Biochemist: The target is flagellar assembly factor FliW from Clostridium beijerinckii: MKFISKVHGEITYDEKNIIIFNKGILGFDELKRFILIELEEYEPFKLLHSLEDDGVGLIVTSPYDFFEDYELKLSEDIINNLKIEMPKDVMVITTITLNSEAKKITTNLQGPIIINISNNLGEQIILDNSKYKIKQPLIGE

The starting nanobody is: QLQLVESGGGLVQAGGSMRLSCAASRNIASGGMGWHRQAPGKQRELVAKIIIPKITYADSVKGRFTISRDNTKNTVYLQMNSLKVEDTAVYYCAAYDLRTLETYWGQGTQVTVSS

Folding the sequences together gives this model.
């Protein structure tokens, strides 16, 4: 399967790896179908790209690669919505906001994206805990 | 459009040290820089990279090579210590742009380690 990204050109993907966001992603409520692309030369960063809007691609990462103390508790609603049966089903990613200054590059720790990797259902949630920032710098001080 | 200029290569005896430099023609702070190498008859392989803020080394160079970056000069450095004959290769600078996911390559600089 192939699609053409406005920013990244031609992208090849496997139809079985399509992730369904029934509620979309914040700012893109109408976009339901995404693909998560491994960026071999760019670890630990990945590309989460819409299959429905060729201009919508998000740089994402695992928050645990940068914040070892990062914790979240999934509500019963999220567990039911994503049909999560075991902890190993859960992948957590956060979006990256790029900046021309490296110290200003941030990730959204308040709004993680949860993916059930056994069925490829995903949902972005908003954490109630005020200690997690929407604009958390990746480079610590 | 992005140009990478390597310097510092040459001939060195085994056990010696050498420092490579690579200057980028523009700021790529939203990304990273690194070094790959290609020995005769072998595939190009990663040596070391910095992609904000993570540093990665190939197992074969850990403890001997150190990568560092000067963002004010758009320059990446590779300090190579305890050089071995097996480190003989053409060393290529790379730049990784997270905004576009485009990777840029320098022309390469020869490093030759004599026994």
């Amino acid at each position: 399967m192939k699609f053409i990204s406005k920013v990244h050109g031609e992208i090849t993907y496997d139809e079985k790896n399509i992730i369904i966001f029934n509620k979309g992603i914040l700012g893109f409520d109408e976009l339901k179908r995404f693909i998560l692309i491994e960026l071999e030369e760019y670890e630990p960063f990945k590309l989460l790209h819409s299959l429905e809007d060729d201009g919508v691609g998000l740089i994402v990462t695992s928050p645990y690669d940068f914040f070892e103390d990062y914790e979240l508790k999934l509500s019963e609603d999220i567990i039911n919505n994503l049909k999560i049966e075991m902890p190993k089903d859960v992948m957590v990613i956060t979006t990256i906001t790029l900046n021309s200054e490296a110290k200003k590059i941030t990730t959204n720790l308040q709004g993680p994206i949860i993916i059930n990797i056994s069925n490829n259902l995903g949902e972005q949630i908003i954490l109630d805990n005020s200690k997690y920032k929407i604009k958390q710098p990746l480079i610590g001080e | 459009q992005l140009q990478l200029v390597e310097s510092g290569g040459g001939l060195v005896q085994a056990g010696g040290s050498m420092r490579l430099s690579c200057a980028a023609s523009r700021n790529i702070a939203s990304g990273g820089m690194g070094w790959h190498r290609q020995a005769p008859g072998k595939q190009r392989e990663l040596v070391a990279k910095i992609i904000i803020p993570k540093i990665t080394y190939a197992d074969s160079v850990k403890g001997r090579f150190t990568i560092s970056r000067d963002n004010t000069k758009n320059t990446v450095y590779l300090q190579m210590n305890s050089l071995k004959v097996e480190d003989t290769a053409v060393y290529y600078c790379a730049a990784y742009d997270l905004r576009t996911l485009e990777t840029y390559w320098g022309q390469g600089t020869q490093v030759t380690v004599s026994s």

Structural biologist: All the structures and binding effects here are predicted by computation rather than measured.

Biochemist: Numbering each chain sequentially, what does I51K/L101V do to the nanobody?

Structural biologist: It gives a large predicted loss. Originally, Ile51 in CDR2 rests against the target's Tyr42 and Phe45, while Leu101 in CDR3 meets its His8, Leu39, Tyr42, Leu47 and Ile59. The mutant cannot be placed reliably on FliW. Adding a charge and shortening a side chain could each spoil this largely hydrophobic fit, so neither takes sole blame. The starting design stays.

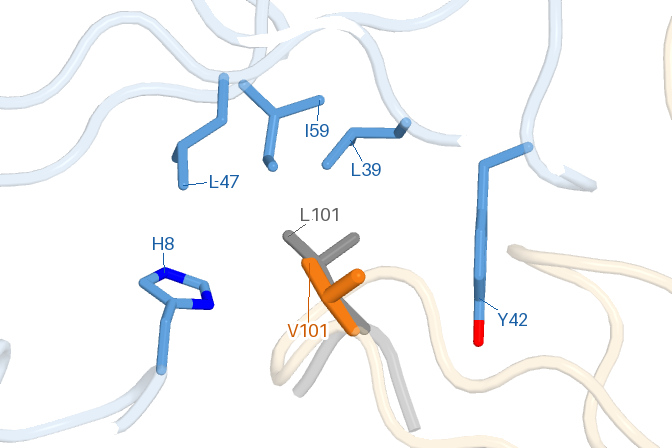
L101V is shown with target His8, Leu39, Tyr42, Leu47 and Ile59, with the old side chain gray, the new one orange and target residues blue. Throughout, dashed lines are the polar contacts of just the one model drawn; a bond that most other predictions lack is treated as absent in the text.

Biochemist: What about S30L in CDR1?

Structural biologist: Computed binding goes down, so serine stays. Ser30 touches target Leu98 and hydrogen-bonds to the backbone of target Asn99, whereas leucine finds no lasting contact. Its greater bulk and lack of a hydroxyl probably suit this loop poorly.

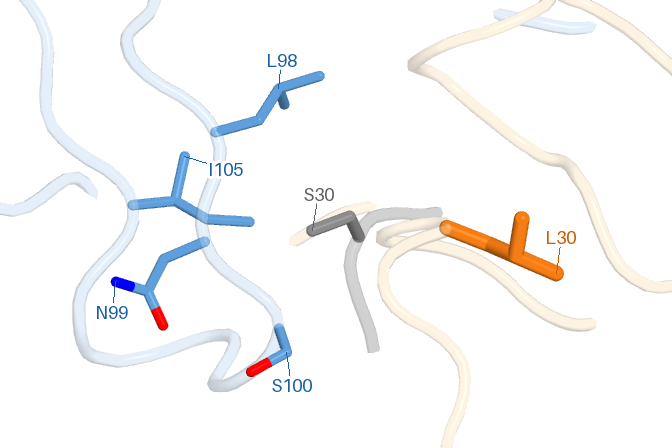
S30L is shown with target Leu98, Asn99, Ser100 and Ile105.

Biochemist: And K49R in CDR2?

Structural biologist: Predicted binding is about the same. Lys49 hydrogen-bonds to the backbone of target Glu41. Arginine keeps that bond, lies against the same residue and also reaches the backbone of target Glu40. The extra contacts bring no evident benefit, and lysine remains.

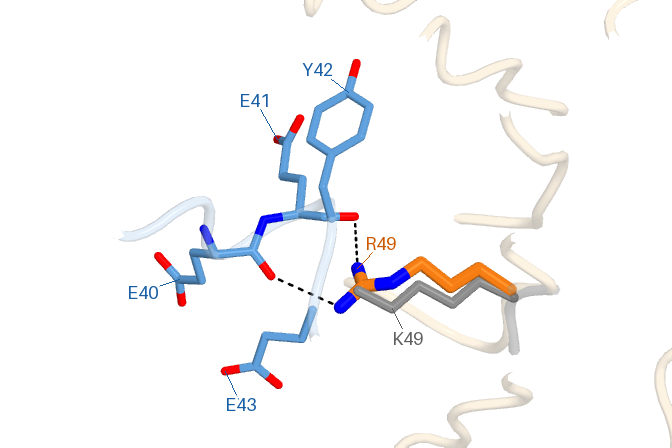
K49R is shown with target Glu40, Glu41, Tyr42 and Glu43.

Biochemist: How does A29Q/P53G fare?

Structural biologist: This mutant is predicted to bind better and becomes the best design so far. In CDR1, Ala29 touches target Ser100, Glu101 and Ala102, while glutamine keeps only Ser100. In CDR2, Pro53 sits against target Phe66, Leu138 and Ile139, while glycine just grazes Ile139. Neighbouring binder Lys54 gains a hydrogen bond to the backbone of target Asp65. Glycine's flexibility may let the loop settle differently, but this pair alone cannot separate the two substitutions.

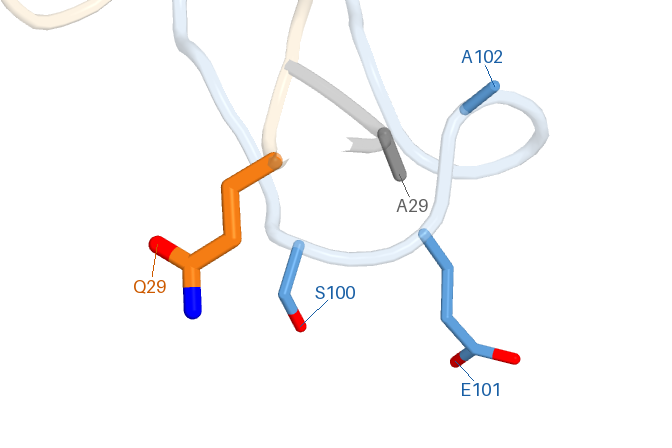
A29Q is shown with target Ser100, Glu101 and Ala102.

Biochemist: With both carried forward, what does Y96I do?

Structural biologist: Computed binding holds level, so tyrosine stays. Either side chain at this CDR3 position lies against target Glu41 and Tyr42, suggesting the ring is dispensable. Elsewhere, polar contacts are traded: binder His36 gains a hydrogen bond to target Glu41, while binder Lys49 loses a salt bridge to target Glu43.

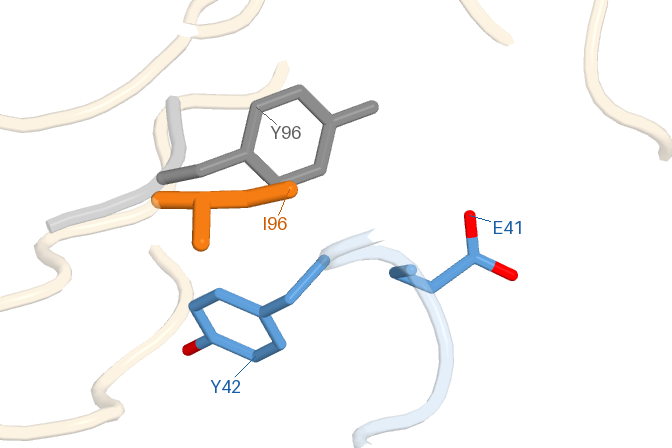
Y96I is shown with target Glu41 and Tyr42.

Biochemist: What happens with I52V in CDR2?

Structural biologist: There is no clear predicted change, and isoleucine is retained. Valine reaches the same hydrophobic target residues, Phe45, Ile105, Leu138 and Ile139, so this patch seems to tolerate a slightly smaller branched side chain.

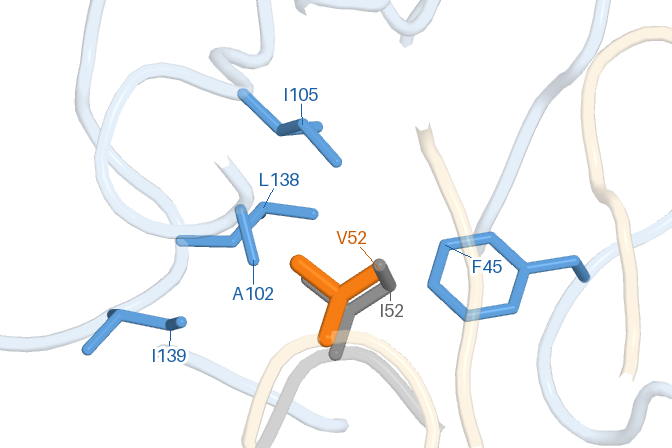
I52V is shown with target Phe45, Ala102, Ile105, Leu138 and Ile139.

Biochemist: And E102W in CDR3?

Structural biologist: It is expected to bind about as well, and is not kept. Both residues hydrogen-bond to target Tyr42 through their own backbone, which may be why such different side chains perform alike.

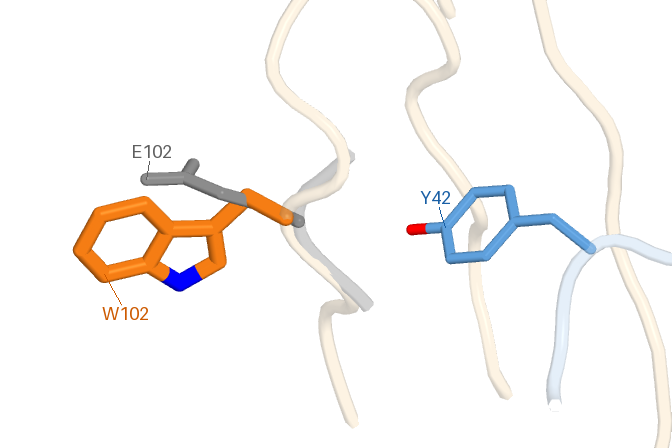
E102W is shown with target Tyr42.

Biochemist: What does L98M do in that same loop?

Structural biologist: Computed binding goes up, and Met98 joins the best design so far. Like leucine, it nestles against Tyr42, Phe45 and Leu98 of the target. Meanwhile, binder Asn27 gains a hydrogen bond to the backbone of target Ser100, and binder Ser30 loses its bond to target Asn99. Flexible methionine might fit more comfortably here, but the unchanged partners leave the gain unexplained.

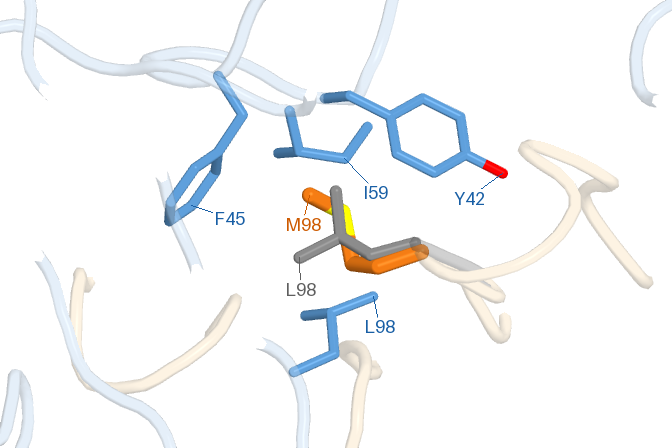
L98M is shown with target Tyr42, Phe45, Ile59 and Leu98.

Biochemist: On that background, what about Q29A?

Structural biologist: Predicted binding hardly moves, so Gln29 stays. In the best design so far, it touches target Glu101 and Ala102 and hydrogen-bonds to the latter's backbone. Alanine simply touches Ala102. That hints that P53G matters more in the earlier pair, although the background now differs.

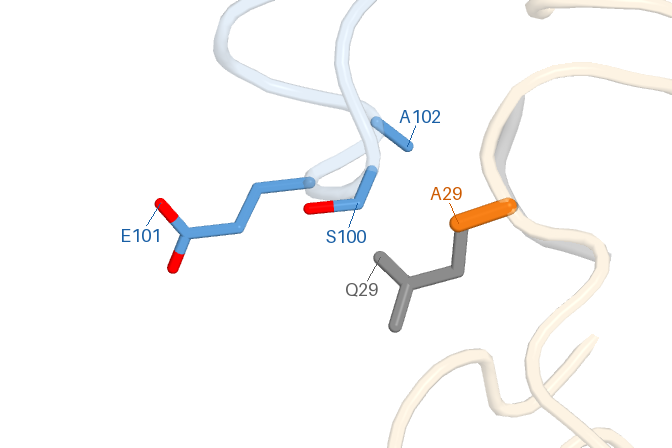
Q29A is shown with target Ser100, Glu101 and Ala102.

Biochemist: How does K54S in CDR2 compare?

Structural biologist: It is a predicted tie, and is not adopted. Serine preserves lysine's contacts with target Pro44 and Phe66 but drops the hydrogen bond to the backbone of target Asp65. Neither that bond nor the positive charge appears essential.

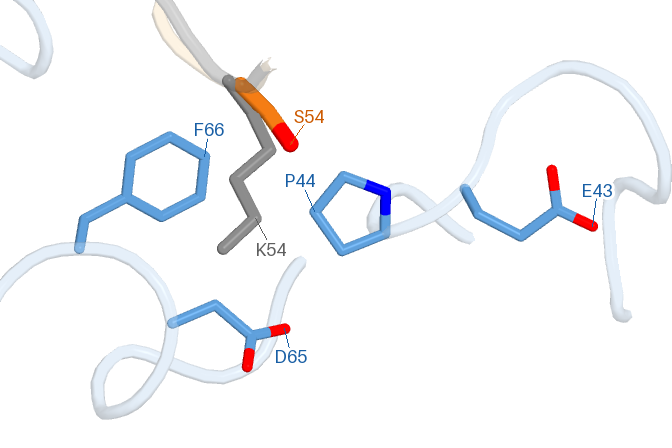
K54S is shown with target Glu43, Pro44, Asp65 and Phe66.

Biochemist: And Q29A/K54V?

Structural biologist: This mutant is expected to be a weaker binder, so both substitutions are dropped. Ala29 only brushes target Ser100, Ala102 and Ile105, while Val54 still meets target Pro44 and Phe66. Both positions lose their hydrogen bonds to the target's backbone. Since Q29A alone is neutral, suspicion falls on valine or on the combination. Perhaps either bond can be spared, but not both.

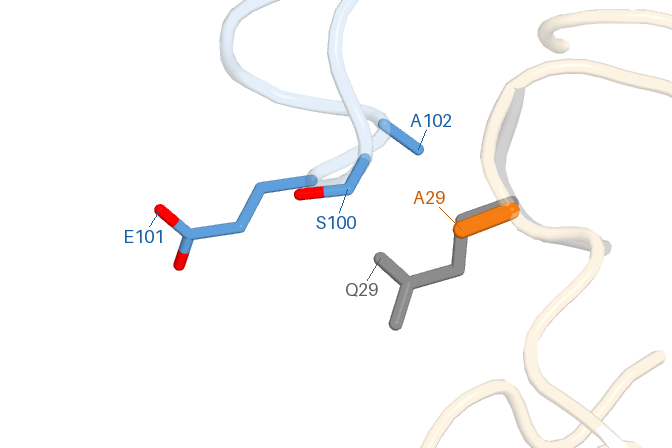
Q29A is shown with target Ser100, Glu101 and Ala102.

Biochemist: What comes of K49N?

Structural biologist: Computed binding is essentially unchanged, and lysine stays. Asparagine keeps the hydrogen bond to the backbone of target Glu41 but gives up the salt bridge with target Glu43, while CDR1 contacts rearrange. Lysine, arginine and asparagine all make that backbone bond, so a donor may matter more than a charge.

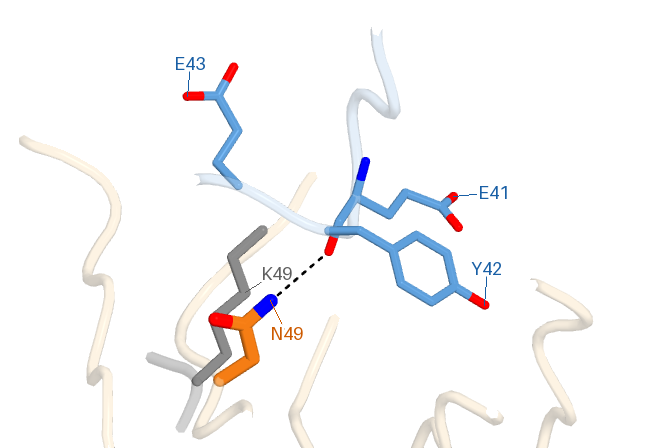
K49N is shown with target Glu41, Tyr42 and Glu43.

Biochemist: What about K54Y?

Structural biologist: It brings a predicted gain, making this the best design so far. Tyrosine keeps the contacts with target Pro44 and Phe66 and lies against target Asp65 instead of hydrogen-bonding to it. Binder Ile52 also regains contact with target Ile139. A broad aromatic ring plausibly covers the proline and phenylalanine better than lysine, serine or valine can.

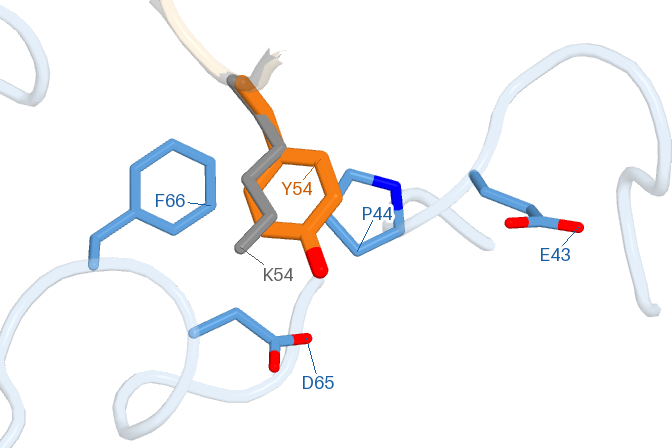
K54Y is shown with target Glu43, Pro44, Asp65 and Phe66.

Biochemist: With Tyr54 in place, what does R99I in CDR3 do?

Structural biologist: It makes little predicted difference, so arginine remains. Both side chains only skim target Val7, His8 and Leu98, apparently leaving a hydrophobic replacement little surface to bury.

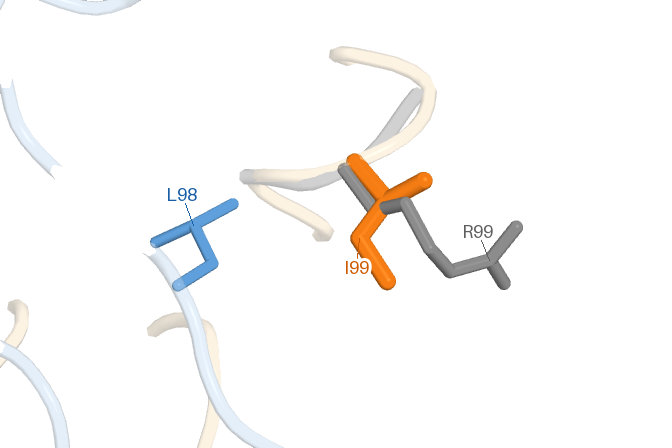
R99I is shown with target Leu98.

Biochemist: And M98L?

Structural biologist: Computed binding stays about level, and methionine is retained. Leucine again meets target Tyr42, Phe45 and Leu98, while polar contacts appear elsewhere, including a backbone hydrogen bond from binder Asp97 to target Tyr42. Methionine's earlier advantage may therefore depend on the surrounding sequence, or be less secure than it first looks.

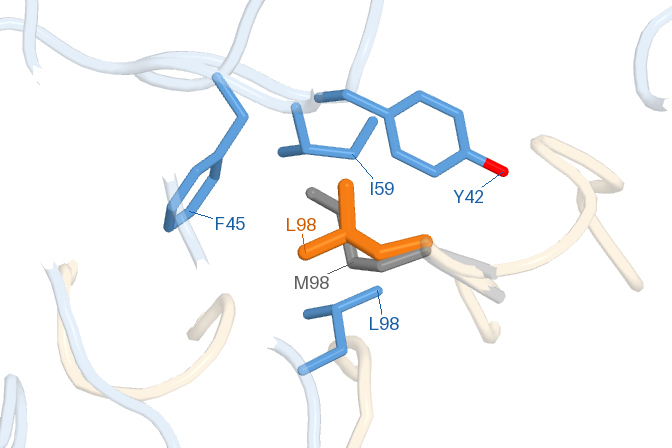
M98L is shown with target Tyr42, Phe45, Ile59 and Leu98.

Biochemist: Which design is best overall?

Structural biologist: The one carrying A29Q/P53G/K54Y/L98M, which has a confidently modelled interface and is predicted to bind far better than the start: QLQLVESGGGLVQAGGSMRLSCAASRNIQSGGMGWHRQAPGKQRELVAKIIIGYITYADSVKGRFTISRDNTKNTVYLQMNSLKVEDTAVYYCAAYDMRTLETYWGQGTQVTVSS

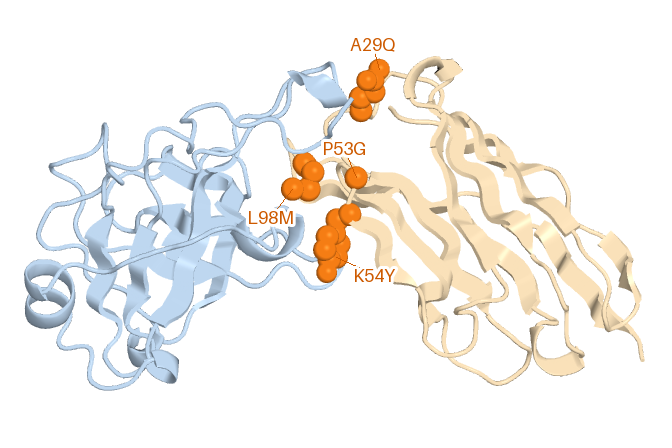
The final complex is shown with the target pale blue, the binder pale orange and the side chains that differ from the start as orange spheres.

Biochemist: So what does FliW want from a binder?

Structural biologist: The predictions favor a hydrophobic core around target Tyr42 and Phe45, supplied by binder Ile51, Leu101, methionine or leucine at 98, and tyrosine or isoleucine at 96. The binder's backbone at 101 to 103 adds hydrogen bonds to that same Tyr42. In CDR2, they favor isoleucine or valine at 52, probably glycine at 53, and tyrosine at 54 against target Pro44 and Phe66. Binder position 49 accepts several hydrogen-bond donors, while the alternatives tried alone at 29, 99 and 102 change little.

They argue against leucine in place of the small, polar Ser30, against pairing Ala29 with Val54, and most strongly against combining a charge at 51 with a shorter side chain at 101.